# Shaping an antibody interface against a GCN5-related N-acetyltransferase

The target is a GCN5-related N-acetyltransferase from Eggerthellaceae: MTCDPSTPTIREATQQDAAAIARLAEDAGMGTLTPRGTSYVALDGDRIVGFIRIVEAEGDRYVSPIVVDPQARRLGVGRALMQDARTRYGALLFVARGPAVPFYTALGCEQVERERISPDLGEDCDTCPDFAACRPVPMIYR

The starting antibody Fv, numbered sequentially along each chain, is: VH: QVQLKQSDAELVKPGASVKISCKASGYNFTDRAMHWVKQKPEQGLDWIGYIYPKNDKTKYNEKFKDKVTLTADKSSSTASMHLNSLTSEDSAVYFCKRYIKDELYWGQGTTLTVSS VL: DILMTQSHKFMSTSVGDRVSITCKASQDVYRTLAWYQQKPGRSPKVLIYSASNRNTGVPDRFTGSGSGTDFTLTISNVQSEDLTDYFCQQSVPWPTTFGVGTKLELK

Co-folded model of the target and the binder:
């Protein structure tokens, strides 16, 4: 095991983090997040550079969503958030955007059938900003 | 054990309506979407849509949206598919199916014959 | 809609042989492809999910391969019970779509 000194610190979100989380979600094109699940923040020093929210549905755990600040986009923030959540919860289900599939595949995630994803989770392409880049792919991080 | 038991084969006249049911047992009916599939021998399978019994959310294949209505009855743990304005093109075997944990379960199928 | 094409409706083989059944998607479906076996009068049974993962209880003579648009189900050491129908399914966008099937029959 190697410890990268630039690896972000990850902790459960508190009420003080709510504004930063809301801003990250809005800047990523997501609306107001419902009060659901448990969020974890990635910190670079005192700055929140990303978050992940884990939602339980039907005995399964879902990443919904994961967001990394584009201006702090360094190698490893998304990986660190996913690995930390995997350690806490076991297997994680999610729906990736097509361009992100190579990232999740490299992390060791597998693709699953769309029917494996709860109707309460997952994106419908009919609601995306609709161009060829929006291709939702159901995945699991075992 | 999880079971999906479908209603018996139907023989109906063109223009009529029919209801095909799928009773779930061995598991909490509201916890998963129920999917429906149409199978014709030479045309393969078509996904029809799903109903989520928890909140009655539905999604339909555009191909079937004017033909099919999906419903769920929580008290009897039964999902139903209603087909209207039947034609010979509706003759097929219809399956309900459901993903439970890591396993996919299928009903036994219901054969619908629309006499032309 | 994504069209799933199985180029052979019928394939002839003998018990003990190795046979490969192909499936081609009209668009990239990544690795989100399943293979089903269906015997007459029965509901489909999942053999392979995620392009190459065998479902629980499926003999290791069944092997899935491929990604993107080109997929193959290979059956080594064909058994008499394997002489039935096989089809693929993509599950990336709605609607999920199926190949029309390949019937494996005795030479």
């Amino acid at each position: 095991m190697t410890c990268d000194p630039s690896t972000p610190t990850i902790r459960e979100a508190t009420q003080q983090d709510a504004a930063a989380i809301a801003r990250l979600a809005e800047d990523a094109g997501m609306g107001t997040l419902t009060p659901r699940g448990t969020s974890y923040v990635a910190l670079d020093g005192d700055r929140i550079v990303g978050f992940i929210r884990i939602v339980e549905a039907e005995g399964d755990r879902y990443v919904s969503p994961i967001v990394v600040d584009p201006q702090a986009r360094r190698l490893g923030v998304g990986r660190a958030l996913m690995q930390d959540a995997r350690t806490r919860y076991g297997a994680l289900l999610f729906v990736a955007r097509g361009p992100a599939v190579p990232f999740y595949t490299a992390l060791g995630c597998e693709q699953v059938e769309r029917e494996r994803i709860s109707p309460d989770l997952g994106e419908d392409c009919d609601t995306c900003p609709d161009f060829a880049a929006c291709r939702p792919v159901p995945m699991i991080y075992r | 054990q999880v079971q999906l038991k479908q209603s018996d084969a139907e023989l109906v006249k063109p223009g009529a309506s029919v209801k095909i049911s799928c009773k779930a047992s061995g598991y909490n009916f509201t916890d998963r979407a129920m999917h429906w599939v149409k199978q014709k021998p030479e045309q393969g399978l078509d996904w029809i849509g799903y109903i989520y019994p928890k909140n009655d959310k539905t999604k339909y294949n555009e191909k079937f949206k004017d033909k099919v209505t999906l419903t769920a009855d929580k008290s009897s743990s039964t999902a139903s598919m209603h087909l209207n304005s039947l034609t010979s093109e509706d003759s097929a075997v219809y399956f309900c199916k459901r993903y439970i944990k890591d396993e996919l379960y299928w009903g036994q199928g219901t054969t619908l014959t629309v006499s032309s | 809609d994504i069209l799933m094409t199985q180029s052979h409706k019928f394939m002839s083989t003998s018990v003990g042989d190795r046979v490969s059944i192909t499936c081609k998607a009209s668009q990239d479906v990544y690795r989100t492809l399943a293979w089903y076996q269906q015997k007459p009068g029965r509901s489909p049974k999942v053999l392979i999910y995620s392009a190459s993962n065998r479902n629980t209880g499926v003999p290791d003579r069944f092997t899935g391969s491929g990604s993107g648009t080109d997929f193959t189900l290979t059956i080594s050491n064909v058994q008499s019970e394997d002489l039935t129908d096989y089809f693929c399914q993509q599950s990336v966008p709605w609607p999920t779509t199926f190949g029309v099937g390949t019937k494996l029959e005795l030479k």

All structures and binding effects here come from computation, not measurement.

## The light-chain loops

What does light W94Y do in CDR-L3, where Trp94 rests against target Arg114?

Result: The variant ranks higher and becomes the running best. Tyr94 keeps the Arg114 contact, while light Ser91 gains a hydrogen bond to target Glu115 and light Thr32 loses its bonds to target Gln111. The smaller ring may let the loop settle better.

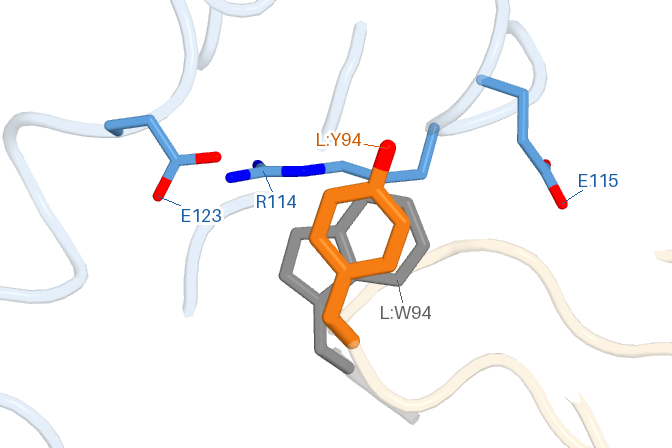
Light W94Y near target Arg114, with the old side chain gray, the new one orange and target residues blue. These views use one predicted model apiece and draw its polar contacts as dashes; the text goes by what most predictions agree on, which may be fewer bonds.

Light Val92, in the same loop, touches target Val137. How does V92Y fare?

Result: Predicted binding is weaker, so valine stays. Tyr92 spreads across target Arg135, Pro136 and Val137, and its backbone bonds to Arg114. Despite the added contact, a rigid ring may fit awkwardly here.

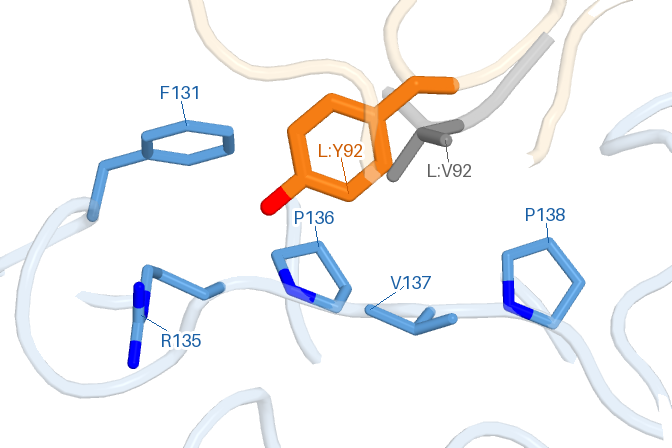
Light V92Y beside target Arg135, Pro136 and Val137.

What about light V92I/Y94W, which enlarges the residue touching target Val137 and restores tryptophan against Arg114?

Result: The pair scores below the running best and is dropped. Ile92 adds contact with target Arg135, and Trp94 reaches Glu115 and Asp126. Undoing the earlier tyrosine replacement probably contributes, though isoleucine's share is unknown.

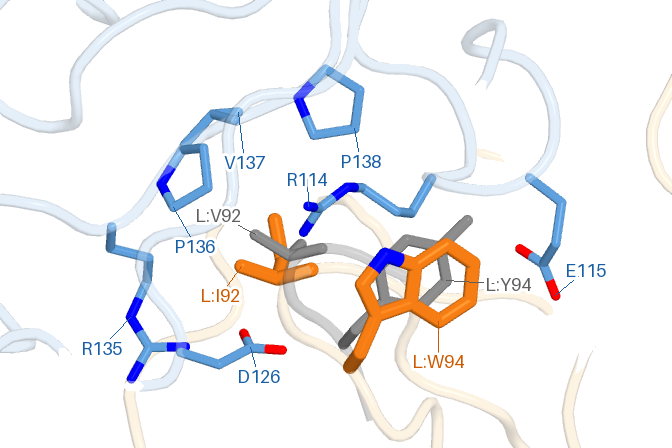
Light V92I/Y94W with target Arg114, Asp126, Arg135 and Val137.

In CDR-L1, light Tyr30 lies against target Val101, Gln111 and Val137. What happens when Y30F removes its hydroxyl?

Result: The replacement is predicted to be tolerated, with no clear gain, and is not kept. Phe30 meets target Gly98, Val101, Arg135 and Val137, suggesting that the ring does most of the work.

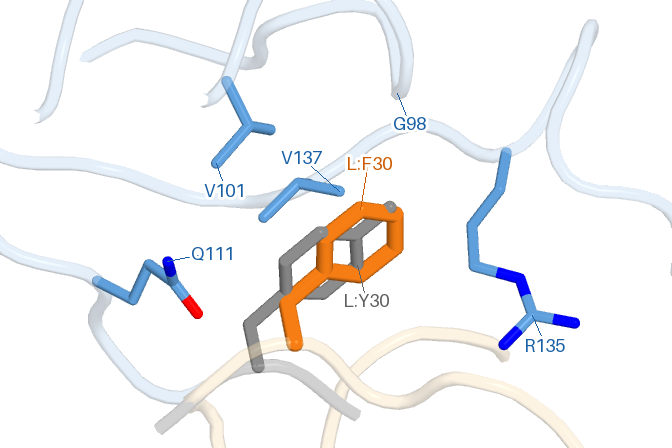
Light Y30F among target Gly98, Val101, Arg135 and Val137.

## Heavy CDR-H2 at target Pro119

Heavy Tyr50 leans on target Pro119 and hydrogen-bonds to Glu123. How does Y50F compare?

Result: It ranks about level, and tyrosine remains. Phe50 holds the proline contact without the hydrogen bond, so that bond seems to add little.

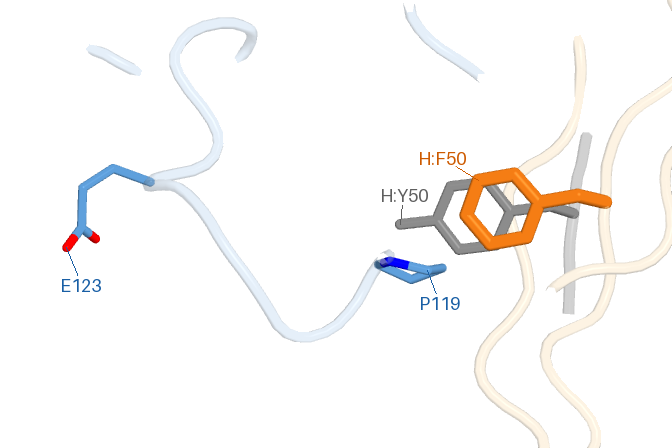
Heavy Y50F beside target Pro119 and Glu123.

## Light CDR-L1 and CDR-L3

Light Thr32 contacts target Glu113, while light Pro93 has no steady partner. What comes of T32V/P93L?

Result: The modelled interface improves, and both replacements join the running best. Val32 only grazes target residues Gln111 to Glu113 and Val137, while Leu93 reaches Pro136. That new hydrophobic contact may help, but neither replacement is tested alone.

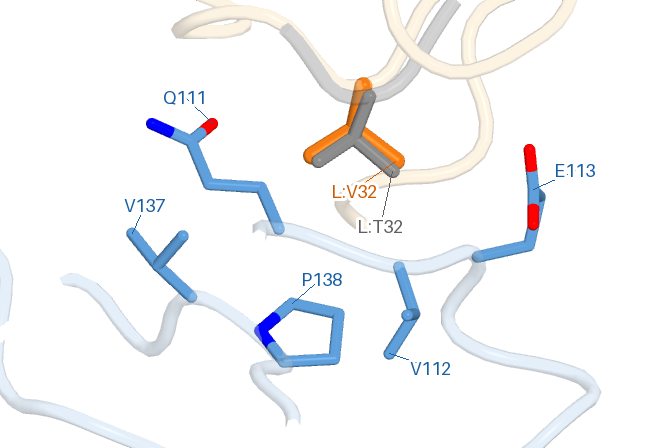
Light T32V near target Gln111, Val112, Glu113 and Val137.

How does light V92M, a longer side chain in place of the valine touching target Val137, affect the design?

Result: Predicted binding is stronger, and Met92 is carried forward. Its backbone bonds to target Arg114, and light Gln27 gains a hydrogen bond to target Arg135. Tyrosine and isoleucine make the same backbone bond, so it cannot explain the gain alone. Methionine's flexible, unbranched chain may be easier to accommodate.

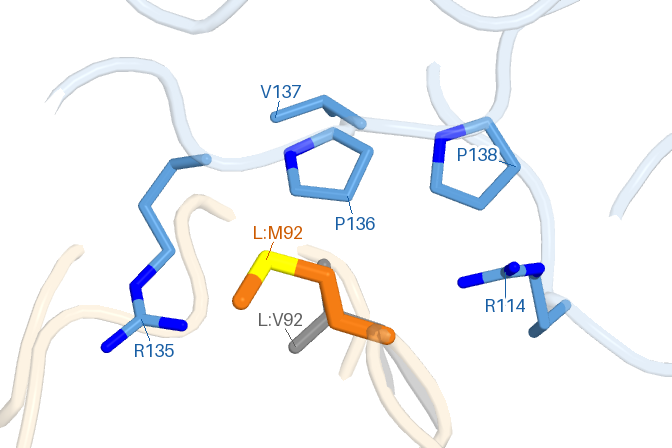
Light V92M with target Arg114 and Arg135 through Pro138.

## Around target Glu115 and Asp120

In CDR-H3, heavy Tyr99 hydrogen-bonds to target Glu113 and lies across Glu115 and Arg116. Light Thr96, in CDR-L3, just brushes Glu115. What does heavy Y99G/light T96Y do?

Result: This variant scores far below the running best and is discarded. Gly99 offers only a backbone bond to target Glu115, while Tyr96 contacts Arg114 and bonds to the Glu115 backbone. The new ring may fail to replace the lost one, or may itself crowd the interface.

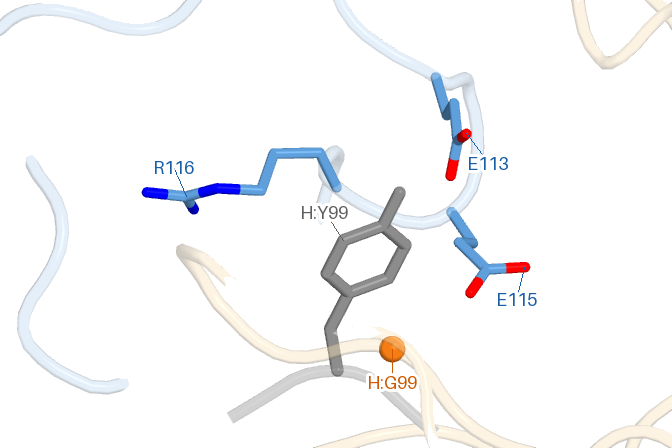
Heavy Y99G beside target Glu113, Glu115 and Arg116.

Heavy Tyr52, in CDR-H2, bonds to target Glu58 and covers Pro119 and Asp120. What follows from heavy Y52V/light T96I, which also replaces the threonine near target Glu115?

Result: The modelled interface deteriorates, and neither replacement is kept. Val52 touches only target Pro119, and Ile96 meets Glu115. Heavy Lys54 loses its salt bridges to target Glu58 and Asp120, and heavy Asn55 its bond to Asp120. Tyr52 may organize these neighbours, although Ile96 could share the cost.

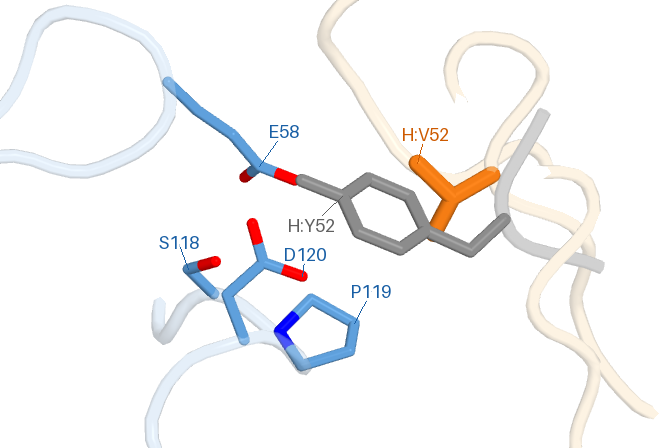
Heavy Y52V near target Glu58, Pro119 and Asp120.

## The light chain near target Glu113 and Pro136

Light Val32 now sits against target Glu113. What is the effect of V32H?

Result: Predicted binding is much weaker, so Val32 stays. His32 hydrogen-bonds to target Gln111 and the backbones of Val112 and Pro138, but polar contacts elsewhere disappear in both chains. A bulky polar ring may shift how the whole antibody sits.

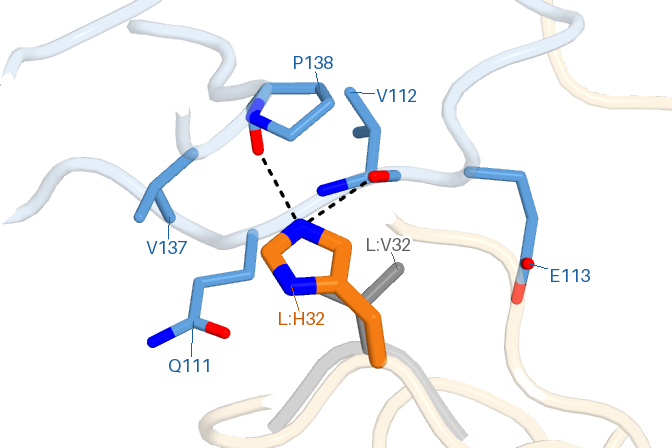
Light V32H among target Gln111, Val112 and Pro138.

Light Leu93 touches target Phe131 and Pro136. Does moving its branch point with L93I matter?

Result: The ranking hardly moves, and leucine is retained. Ile93 keeps only the Pro136 contact, which suggests that reaching Phe131 is optional.

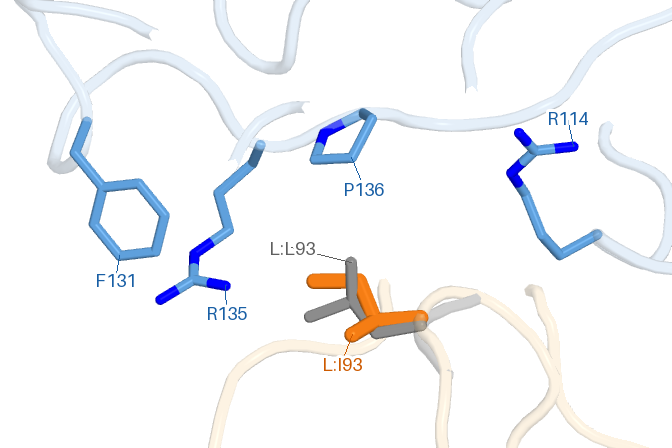
Light L93I beside target Phe131 and Pro136.

Light Ser91 contacts target Glu113, bonds backbone to backbone with Arg114 and hydrogen-bonds to Glu115. How does S91V fare?

Result: It scores about even with the running best, which is unchanged. Val91 preserves the backbone pairing and trades the Glu115 bond for simple packing, so the serine hydroxyl appears dispensable.

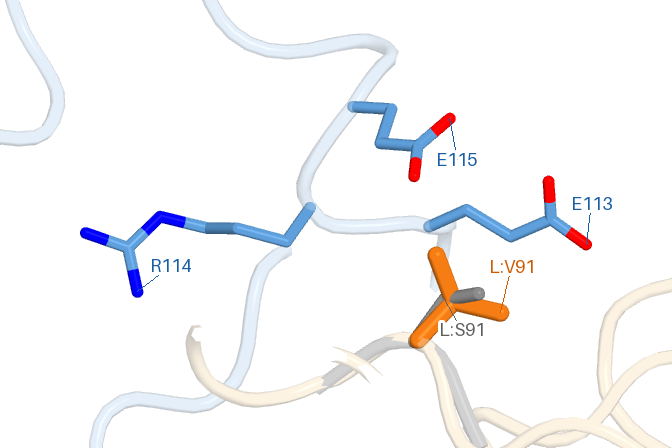
Light S91V with target Glu113, Arg114 and Glu115.

What does light V32I/Y94R bring, replacing the valine at target Glu113 and the tyrosine at Arg114?

Result: The pair is predicted to be severely damaging and is set aside. Ile32 extends to target Gln111, Val112 and Pro138. Arg94 forms a salt bridge with target Asp124 but still lies against Arg114. Crowding at light position 32, adjacent positive charges, or both could be responsible.

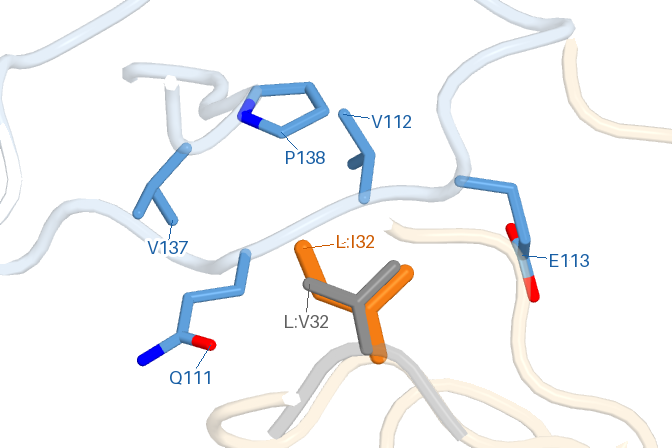
Light V32I near target Gln111, Val112, Glu113 and Pro138.

## Heavy CDR-H2 at the acidic patch

Heavy Tyr52 bonds to target Glu58 and rests on Pro119 and Asp120. What happens when Y52R puts a positive charge there?

Result: The variant ranks lower, leaving tyrosine in place. Arg52 forms salt bridges with both acids, but heavy Lys54 loses its own and heavy Asn55 loses its Asp120 bond. Arginine apparently displaces partners that already serve this patch.

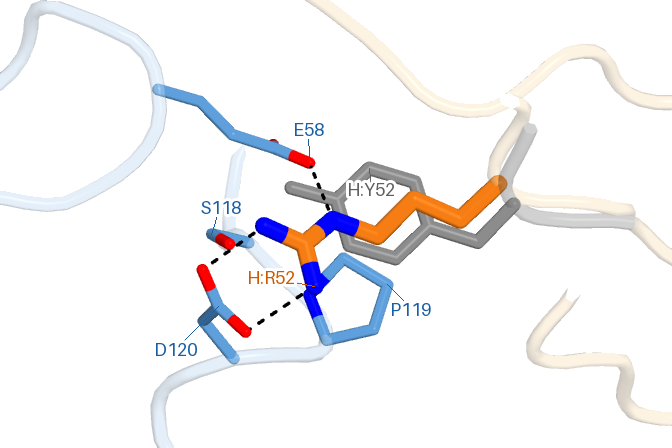
Heavy Y52R beside target Glu58, Pro119 and Asp120.

## What this target wants

The overall best design carries light T32V/V92M/P93L/W94Y and ranks far higher than the start, with a confidently predicted interface: VH: QVQLKQSDAELVKPGASVKISCKASGYNFTDRAMHWVKQKPEQGLDWIGYIYPKNDKTKYNEKFKDKVTLTADKSSSTASMHLNSLTSEDSAVYFCKRYIKDELYWGQGTTLTVSS VL: DILMTQSHKFMSTSVGDRVSITCKASQDVYRVLAWYQQKPGRSPKVLIYSASNRNTGVPDRFTGSGSGTDFTLTISNVQSEDLTDYFCQQSMLYPTTFGVGTKLELK

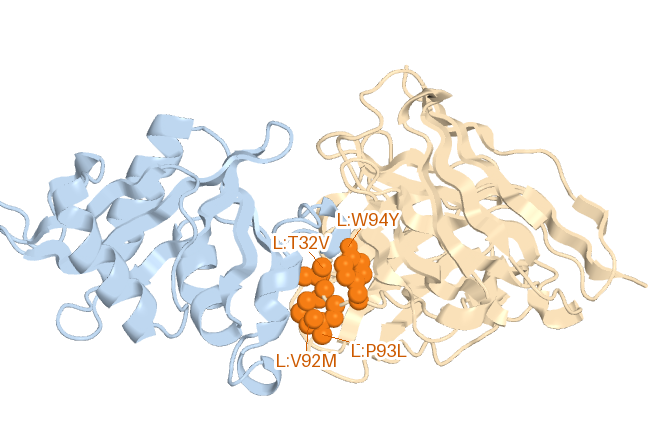
The whole final complex, with the target pale blue, the binder pale orange and side chains that differ from the start as orange spheres.

On the heavy chain, the predictions favor keeping Tyr52, with Lys54 and Asn55, at target Glu58 and Asp120, and probably Tyr99 across target Glu113, Glu115 and Arg116. Heavy Arg32, Lys97 and Asp102 supply further modelled salt bridges, though none is varied. Either tyrosine or phenylalanine suits heavy position 50 and light position 30.

On the light chain, they favor flexible methionine at 92, tyrosine at 94, and a small valine at 32 together with leucine or isoleucine at 93 against target Pro136. Light position 91 can be serine or valine, both of which keep the backbone bond to target Arg114.

They disfavor bulk at light 32, a large ring at light 92 and a competing positive charge at heavy 52. In these models, a side chain that gains contacts can still weaken predicted binding, particularly when other residues lose theirs.